# Side-chain swaps in a minibinder against a DUF4168 domain-containing protein

The target is a DUF4168 domain-containing protein from Flavobacteriales.

Target sequence: MLKSEKVKRVFLFVALLGTFGLFAQETSISDAELTNFATAYQKLQIQNQVTQQNMMKVIEDEGIGVERFSEIQQASMDPNKEIDATDKEKELHKKALAKLEKMQPELEKEINEQITSTGMTMEQFESLAKAIQQDPSLQKRLQAIIVKSQG

Starting binder: SDIIIEIAEELFEAGFINILAKARGKKKRLNVLTLFLSYYVKVQKALKEAKDPEEYYKKVLEILKEFLEKMEKIIEED

Folding the sequences together gives this model.
């Protein structure tokens, strides 16, 4: 599979920094902390794939289709857009959305566990993510750790 | 090439993971997840419609930019 010689997860994380970037502050962050962060990040990527598959299945099982659900949901989140849907489509969207909402407490728990299982708190993960986003030297260290771990 | 397609898809997922980690609370998380699904559908449509990998990459970058702008608004609303 496309491991270390092609697109790296760290490379993509670094590419996003220009979108969210503020100027970095120097921090004292150990290689152990960066390793824990890399592990948590990789677990979150896997969890996201599972979550998206589960969400799509819930939506399809309600009979509306993922593309149509997405159109209605996006319009509902924008006060400047009218929702162009039949009464039946609105009903199906509402039922699917209610089921997705019921998934959120367990999903929140799973995300927390993916991060805290590495020994980090949620606050530490967020702080590390922010520091790495702002510091090219941390980005290079993280990239080296991930490449070495993938072997 | 396959590399350009992989880069586009990894950029989109990486942007989402950063936003997901920031989304606290049931309502905000639901909004982030459902909006991501909306843009994931757009990315899949771009894959089917693009005539070559470079066009796909350009479409995904535009999709990602719009996605990130809307996600920042959701995150900042608290």
């Amino acid at each position: 599979m496309l491991k270390s010689e092609k697109v790296k997860r760290v490379f993509l994380f670094v590419a996003l920094l220009g979108t969210f970037g503020l100027f970095a502050q120097e921090t004292s962050i150990s290689d152990a902390e960066l390793t824990n962060f890399a592990t948590a990040y990789q677990k979150l990527q896997i969890q996201n794939q599972v979550t998206q598959q589960n969400m799509m299945k819930v939506i399809e099982d309600e009979g509306i289709g993922v593309e149509r659900f997405s159109e209605i949901q996006q319009a509902s989140m924008d006060p400047n857009k009218e929702i162009d849907a039949t009464d039946k489509e609105k009903e199906l969207h509402k039922k699917a959305l209610a089921k997705l909402e019921k998934m959120q407490p367990e999903l929140e728990k799973e995300i927390n566990e993916q991060i805290t299982s590495t020994g980090m708190t949620m606050e530490q993960f967020e702080s590390l993510a922010k520091a790495i986003q702002q510091d090219p030297s941390l980005q290079k260290r993280l990239q080296a750790i991930i490449v070495k771990s993938q072997g | 090439s396959d590399i350009i397609i992989e880069i586009a898809e990894e950029l989109f997922e990486a942007g989402f993971i950063n936003i997901l980690a920031k989304a606290r609370g049931k309502k905000k998380r639901l909004n982030v997840l459902t909006l991501f699904l909306s843009y994931y559908v757009k990315v899949q449509k771009a894959l089917k419609e693009a005539k070559d990998p470079e066009e796909y990459y350009k479409k995904v970058l535009e999709i990602l930019k719009e996605f990130l702008e809307k996600m920042e608004k959701i995150i900042e609303e608290d």

All structures and binding outcomes here are computed predictions, with no measurements behind them.

## 1. K59M

The first variant swaps K to M at position 59, in the binder's third helix, where lysine has no steady target contact. Carrying this swap, the binder is predicted to attach about as firmly as the starting design, which remains the running best. Methionine also finds no partner, which probably explains the indifference.

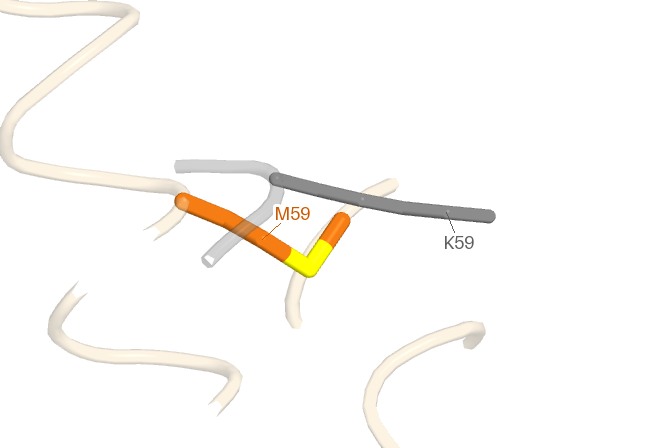
K59M, with no target residue near enough to draw; in close-ups the old side chain is gray, the new one orange and target residues blue. Each close-up shows one of several predicted models, with close polar atoms joined by dashes; the text counts only contacts that most of the models share.

## 2. T34M

The swap is T to M at position 34, in helix 2, where threonine packs against and hydrogen-bonds to target Q73. Against the target, it makes for a worse predicted binder and is dropped. No reliable pose emerges, so any explanation is tentative: methionine lacks the hydroxyl and may be too long for the site.

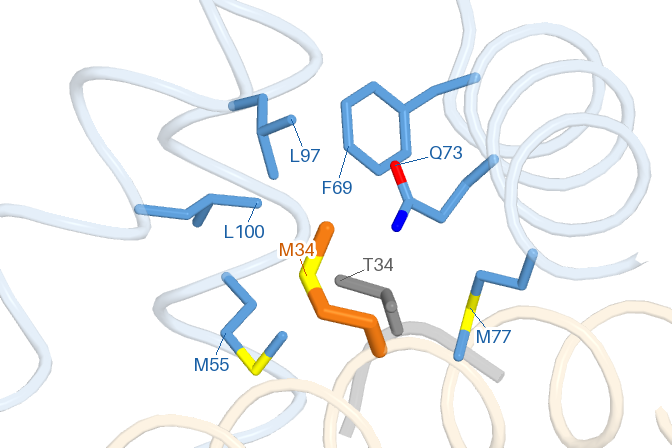
T34M with target M55, F69, Q73, M77, L97 and L100.

## 3. L30M

This variant changes L to M at position 30, in helix 2, where leucine rests against target L97, L100, E101 and Q104. Relative to the running best, it is predicted to bind about the same, so leucine stays. Methionine keeps these contacts except L97, suggesting that a similarly sized hydrophobic side chain can serve.

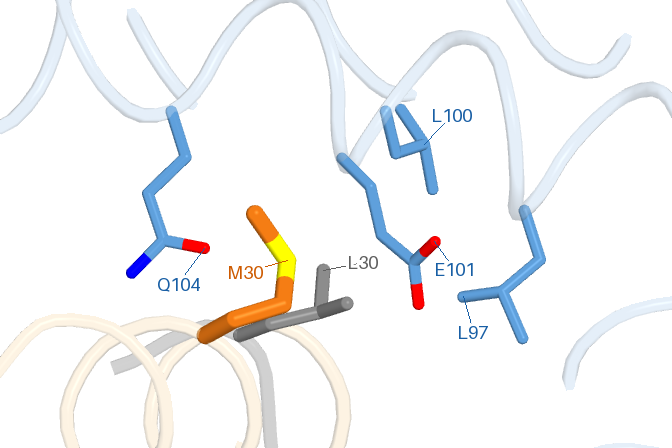
L30M with target L97, L100, E101 and Q104.

## 4. R24K

The swap is R to K at position 24, in the loop after helix 1, where arginine forms a salt bridge with target E126. It appears unfavorable to predicted binding and is not kept. The pose is too uncertain to assign contacts. Lysine preserves the charge, so arginine's reach or its broader hydrogen-bonding group may matter.

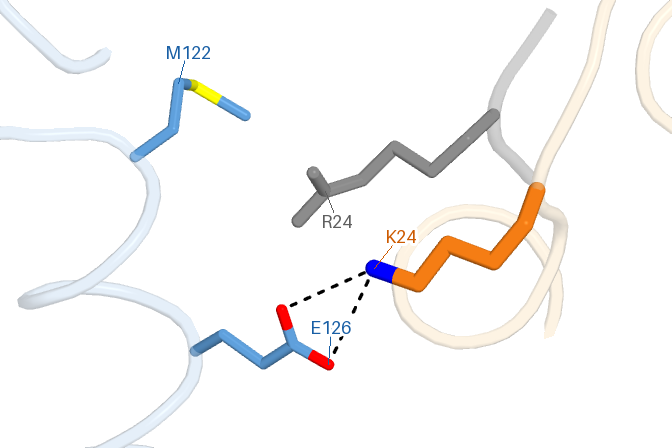
R24K with target M122 and E126.

## 5. E10Q, A14I and N18L

Helix 1 takes three swaps: E to Q at position 10, A to I at position 14 and N to L at position 18. Binder E10 and A14 pack against target L12, while N18 only grazes target Q133. With these in place, predicted binding rises sharply, and the variant becomes the running best.

In a shifted pose, binder I14 packs against target Y41 and L142, and binder L18 against target F37, A129 and Q133. Binder Q10 makes only glancing contact. Elsewhere, binder E13 gains a hydrogen bond to target Q45, and binder R29 a salt bridge to target E108. Larger nonpolar side chains plausibly cover this aromatic and aliphatic surface better, but no swap can be credited individually.

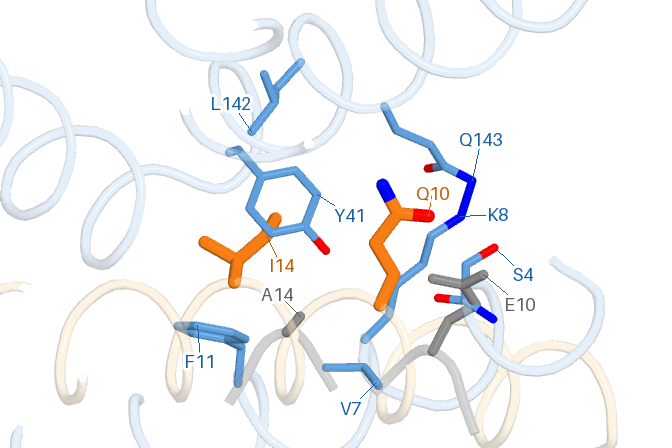
E10Q and A14I, with the old binder laid onto the new pose, beside target S4, V7, K8, F11, Y41, L142 and Q143.

## 6. R29Q

The swap is R to Q at position 29, in helix 2. Arginine lies along target Q104, L107 and E108 and forms a salt bridge with E108. The variant's modelled grip on the target loosens greatly, so arginine stays. Glutamine hydrogen-bonds to target Q104 and E108 but gives up the salt bridge and the L107 contact, and the pose shifts. Neutral hydrogen bonds apparently cannot replace a long, positively charged side chain here.

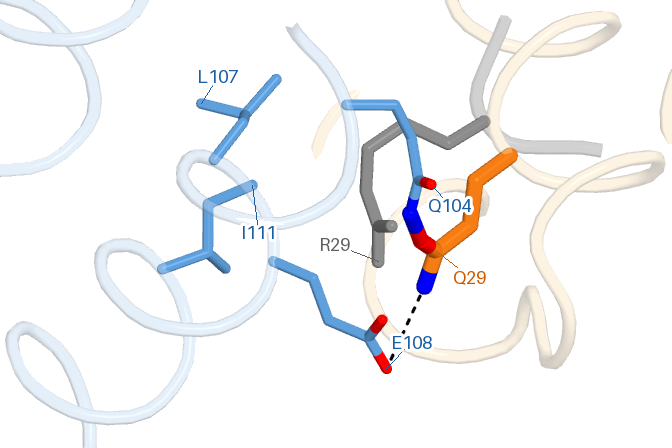
R29Q with target Q104, L107, E108 and I111.

## 7. E69M

This variant changes E to M at position 69, a helix 3 site without a lasting target contact. Carrying it, the binder is expected to attach with about equal firmness, and the running best stands. The pose shifts, but methionine is likewise unengaged.

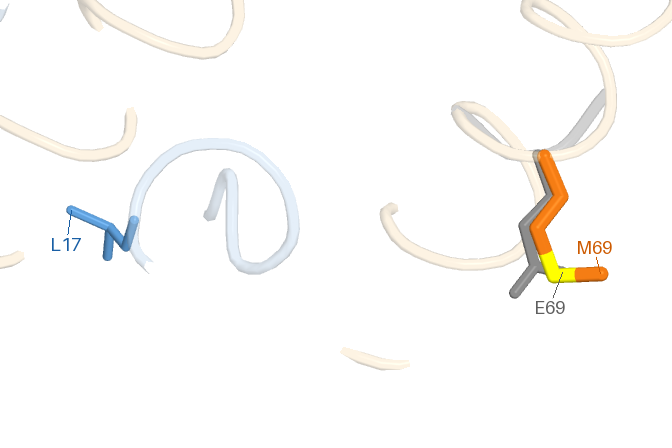
E69M with target L17.

## 8. E6V, L11F and L30F

The swaps are E to V at position 6 and L to F at position 11, in helix 1, and L to F at position 30, in helix 2. Binder E6 brushes target S4 and E5, L11 packs against target F11 and Q139, and L30 meets target L97, L100, E101 and Q104. Together the swaps make for a worse predicted binder and are discarded.

Binder F30 keeps leucine's partners, but binder F11 has no steady contact and V6 only skims target Q150. As the pose shifts, binder A21, R29 and L33 lose packing on target F125, L107 and T51, respectively. The bulkier rings may disturb the fit, although the individual effects are unresolved.

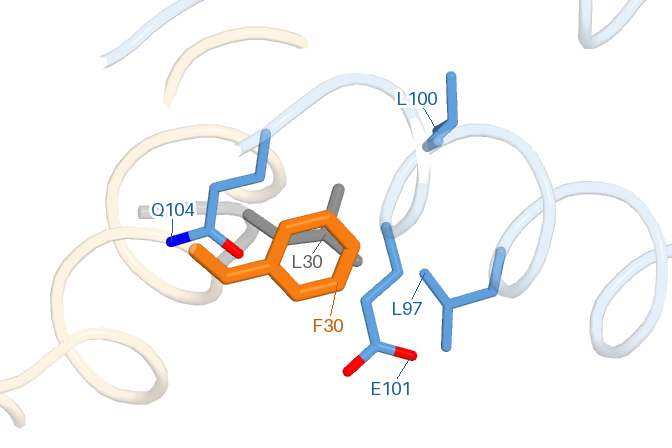
L30F with target L97, L100, E101 and Q104.

## 9. D2S

The swap is D to S at position 2, near the binder's N terminus, with no stable target contact. Relative to the running best, the variant is expected to bind about the same and is not adopted. Despite a pose shift, serine also has no partner, so this charge seems dispensable.

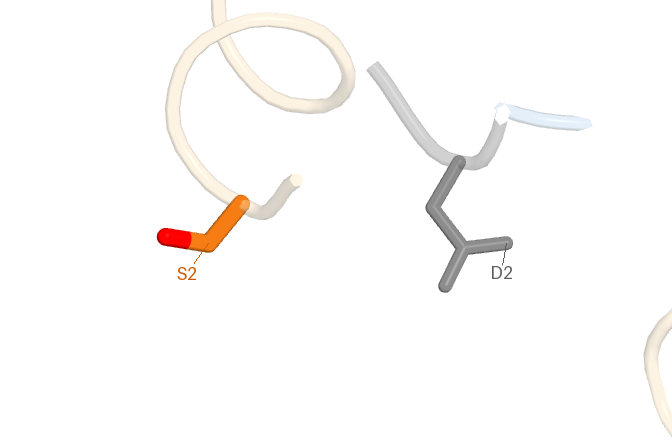
D2S, with the old binder laid onto the new pose and no target residue near enough to draw.

## 10. I5M

This variant changes I to M at position 5, in helix 1, where isoleucine lightly touches target E5, K6 and V7. The swap seems inconsequential for predicted binding, and isoleucine stays. Methionine makes no steady contact, suggesting those light touches contribute little.

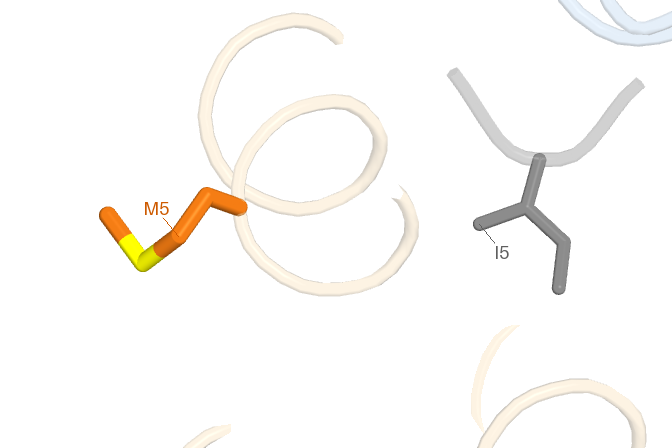
I5M, with the old binder laid onto the new pose and no target residue near enough to draw.

## 11. E9Y

The swap is E to Y at position 9, in helix 1, where glutamate has no regular target partner. With it in place, predicted binding falls, and it is dropped. Tyrosine finds no partner either, but the pose shifts, and binder L33 loses its packing on target T51 and a backbone hydrogen bond with target Q52. Local contacts do not explain this distant effect.

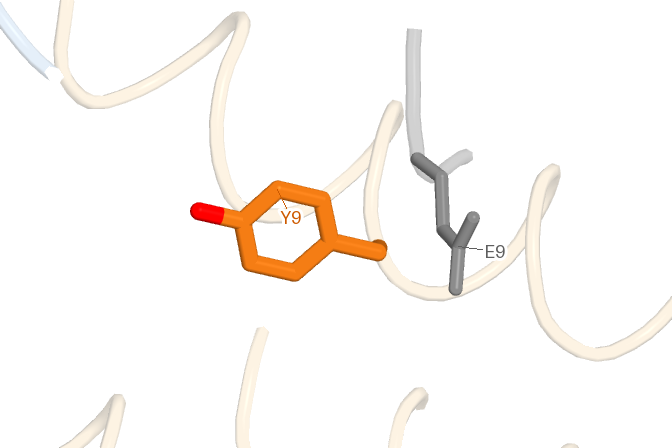
E9Y, with the old binder laid onto the new pose and no target residue near enough to draw.

## 12. F36Y

This variant changes F to Y at position 36, in helix 2, where the ring lies against target Q52. Its modelled grip tightens, and it becomes the running best. Tyrosine still packs against Q52, and its hydroxyl may suit that polar neighborhood, though no new hydrogen bond appears. The pose shifts, and hydrogen bonds from binder E13 to target Q45 and binder T34 to target Q73 disappear, so neither seems essential.

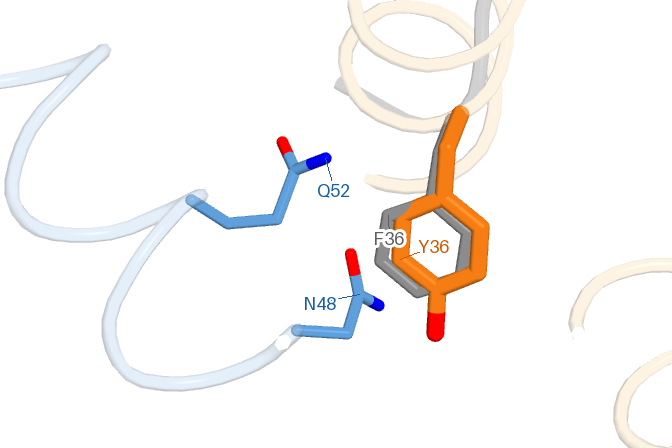
F36Y with target N48 and Q52.

## 13. Y39F

The swap is Y to F at position 39, a helix 2 site with no steady target contact. Carrying it, the binder is predicted to attach more firmly, making this the running best.

Phenylalanine makes no steady contact either, so the effect is presumably indirect. Binder E6 gains a hydrogen bond to target Q143, while binder I7 and L11 gain packing on target Q139 and Q133, respectively. Binder L18 and A21 lose contact with target A129 and F125, and binder R24 loses its salt bridge to target E126.

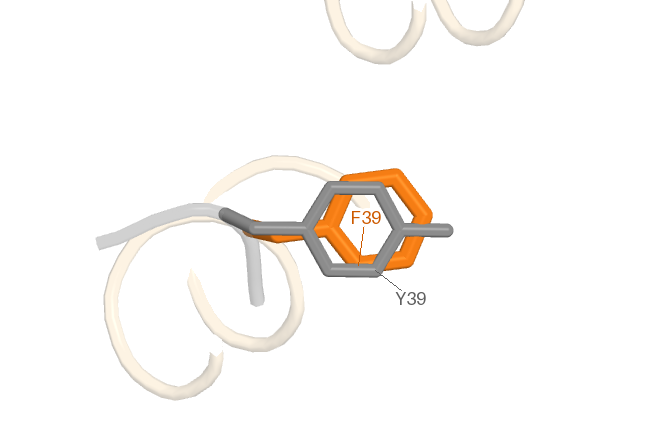
Y39F, with no target residue near enough to draw.

## 14. I7L

This variant changes I to L at position 7, in helix 1, where isoleucine packs against target Q139. It makes for a worse predicted binder and is not kept. Leucine retains that contact, but the hydrogen bond from binder E6 to target Q143 is lost. The different branching may alter how this end of the helix sits.

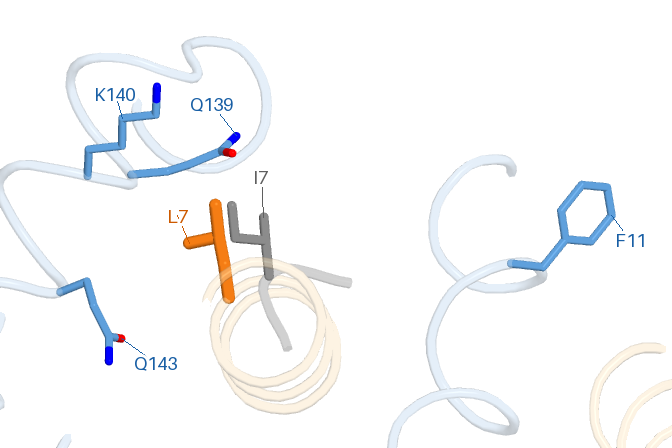
I7L with target F11, Q139, K140 and Q143.

## 15. G15F

The swap is G to F at position 15, in helix 1, where glycine just reaches target Q133. Relative to the running best, the variant is predicted to bind worse, so glycine stays. The ring packs against target L17 and Q133, but binder I7 loses target Q139, and binder L11 and I14 lose target Q133. The added bulk may displace its neighbors.

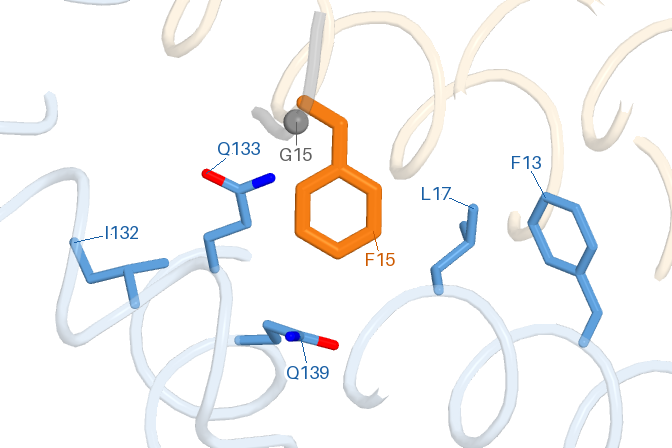
G15F with target F13, L17, I132, Q133 and Q139.

## 16. G15L

This variant changes G to L at position 15, replacing the same glycine beside target Q133. The swap appears unfavorable to predicted binding and is dropped. Leucine meets target L17, and the pose shifts. Binder L18 and A21 gain packing, but E6, I7 and L11 lose their contacts with target Q143, Q139 and Q133. Both replacements suggest that a large side chain here prevents the helix from seating closely.

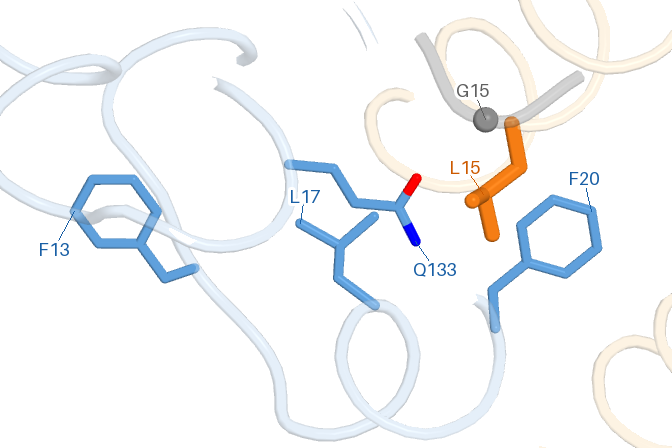
G15L with target F13, L17, F20 and Q133.

## 17. G25K

The swap is G to K at position 25, in the loop between helices 1 and 2, where glycine grazes target E108. With it in place, predicted binding falls, and glycine stays. Lysine forms no steady contact despite the nearby negative charge. The pose shifts, and although some contacts form, binder I14, L20 and A21 lose target Q133, N48 and M122, respectively. The turn may depend on glycine's backbone freedom.

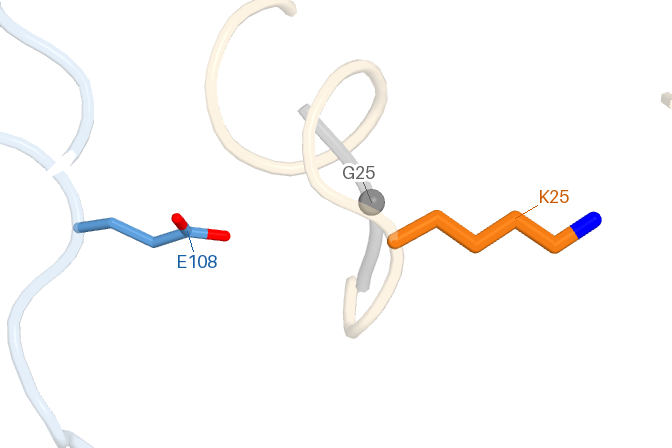
G25K with target E108.

## Final design and target preferences

The best design overall is variant 13, carrying E10Q, A14I, N18L, F36Y and Y39F. It is predicted to bind far better than the start, with a confidently modelled interface.

Final binder: SDIIIEIAEQLFEIGFILILAKARGKKKRLNVLTLYLSFYVKVQKALKEAKDPEEYYKKVLEILKEFLEKMEKIIEED

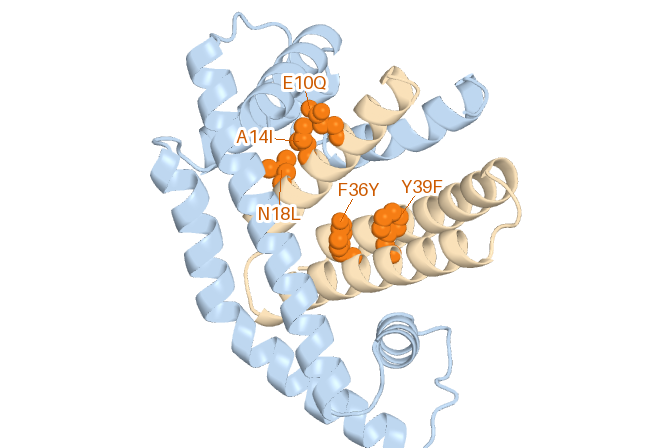
The final complex, with the target pale blue, the binder pale orange and side chains that differ from the start as orange spheres.

The predictions favor a nonpolar face on helix 1. Binder I14 and I17 pack around target Y41, and binder L18 against target F125 and E126, though I14 and L18 were introduced only as part of a group. Isoleucine is preferred over leucine at position 7, against target Q139.

On helix 2, the predictions favor leucine or methionine at position 30 by target L100, threonine at 34 by target Q73, tyrosine at 36 by target Q52, and phenylalanine at 39, which seems to act indirectly. Arginine is favored at 24 and 29, both of which form salt bridges with target E108 in the final model.

Changes to avoid, by these predictions, are shortening either arginine, putting methionine at 34 or tyrosine at 9, and replacing the glycines at 15 and 25 with large side chains. The swaps tried at peripheral binder positions 2, 5, 59 and 69 offer no predicted gain.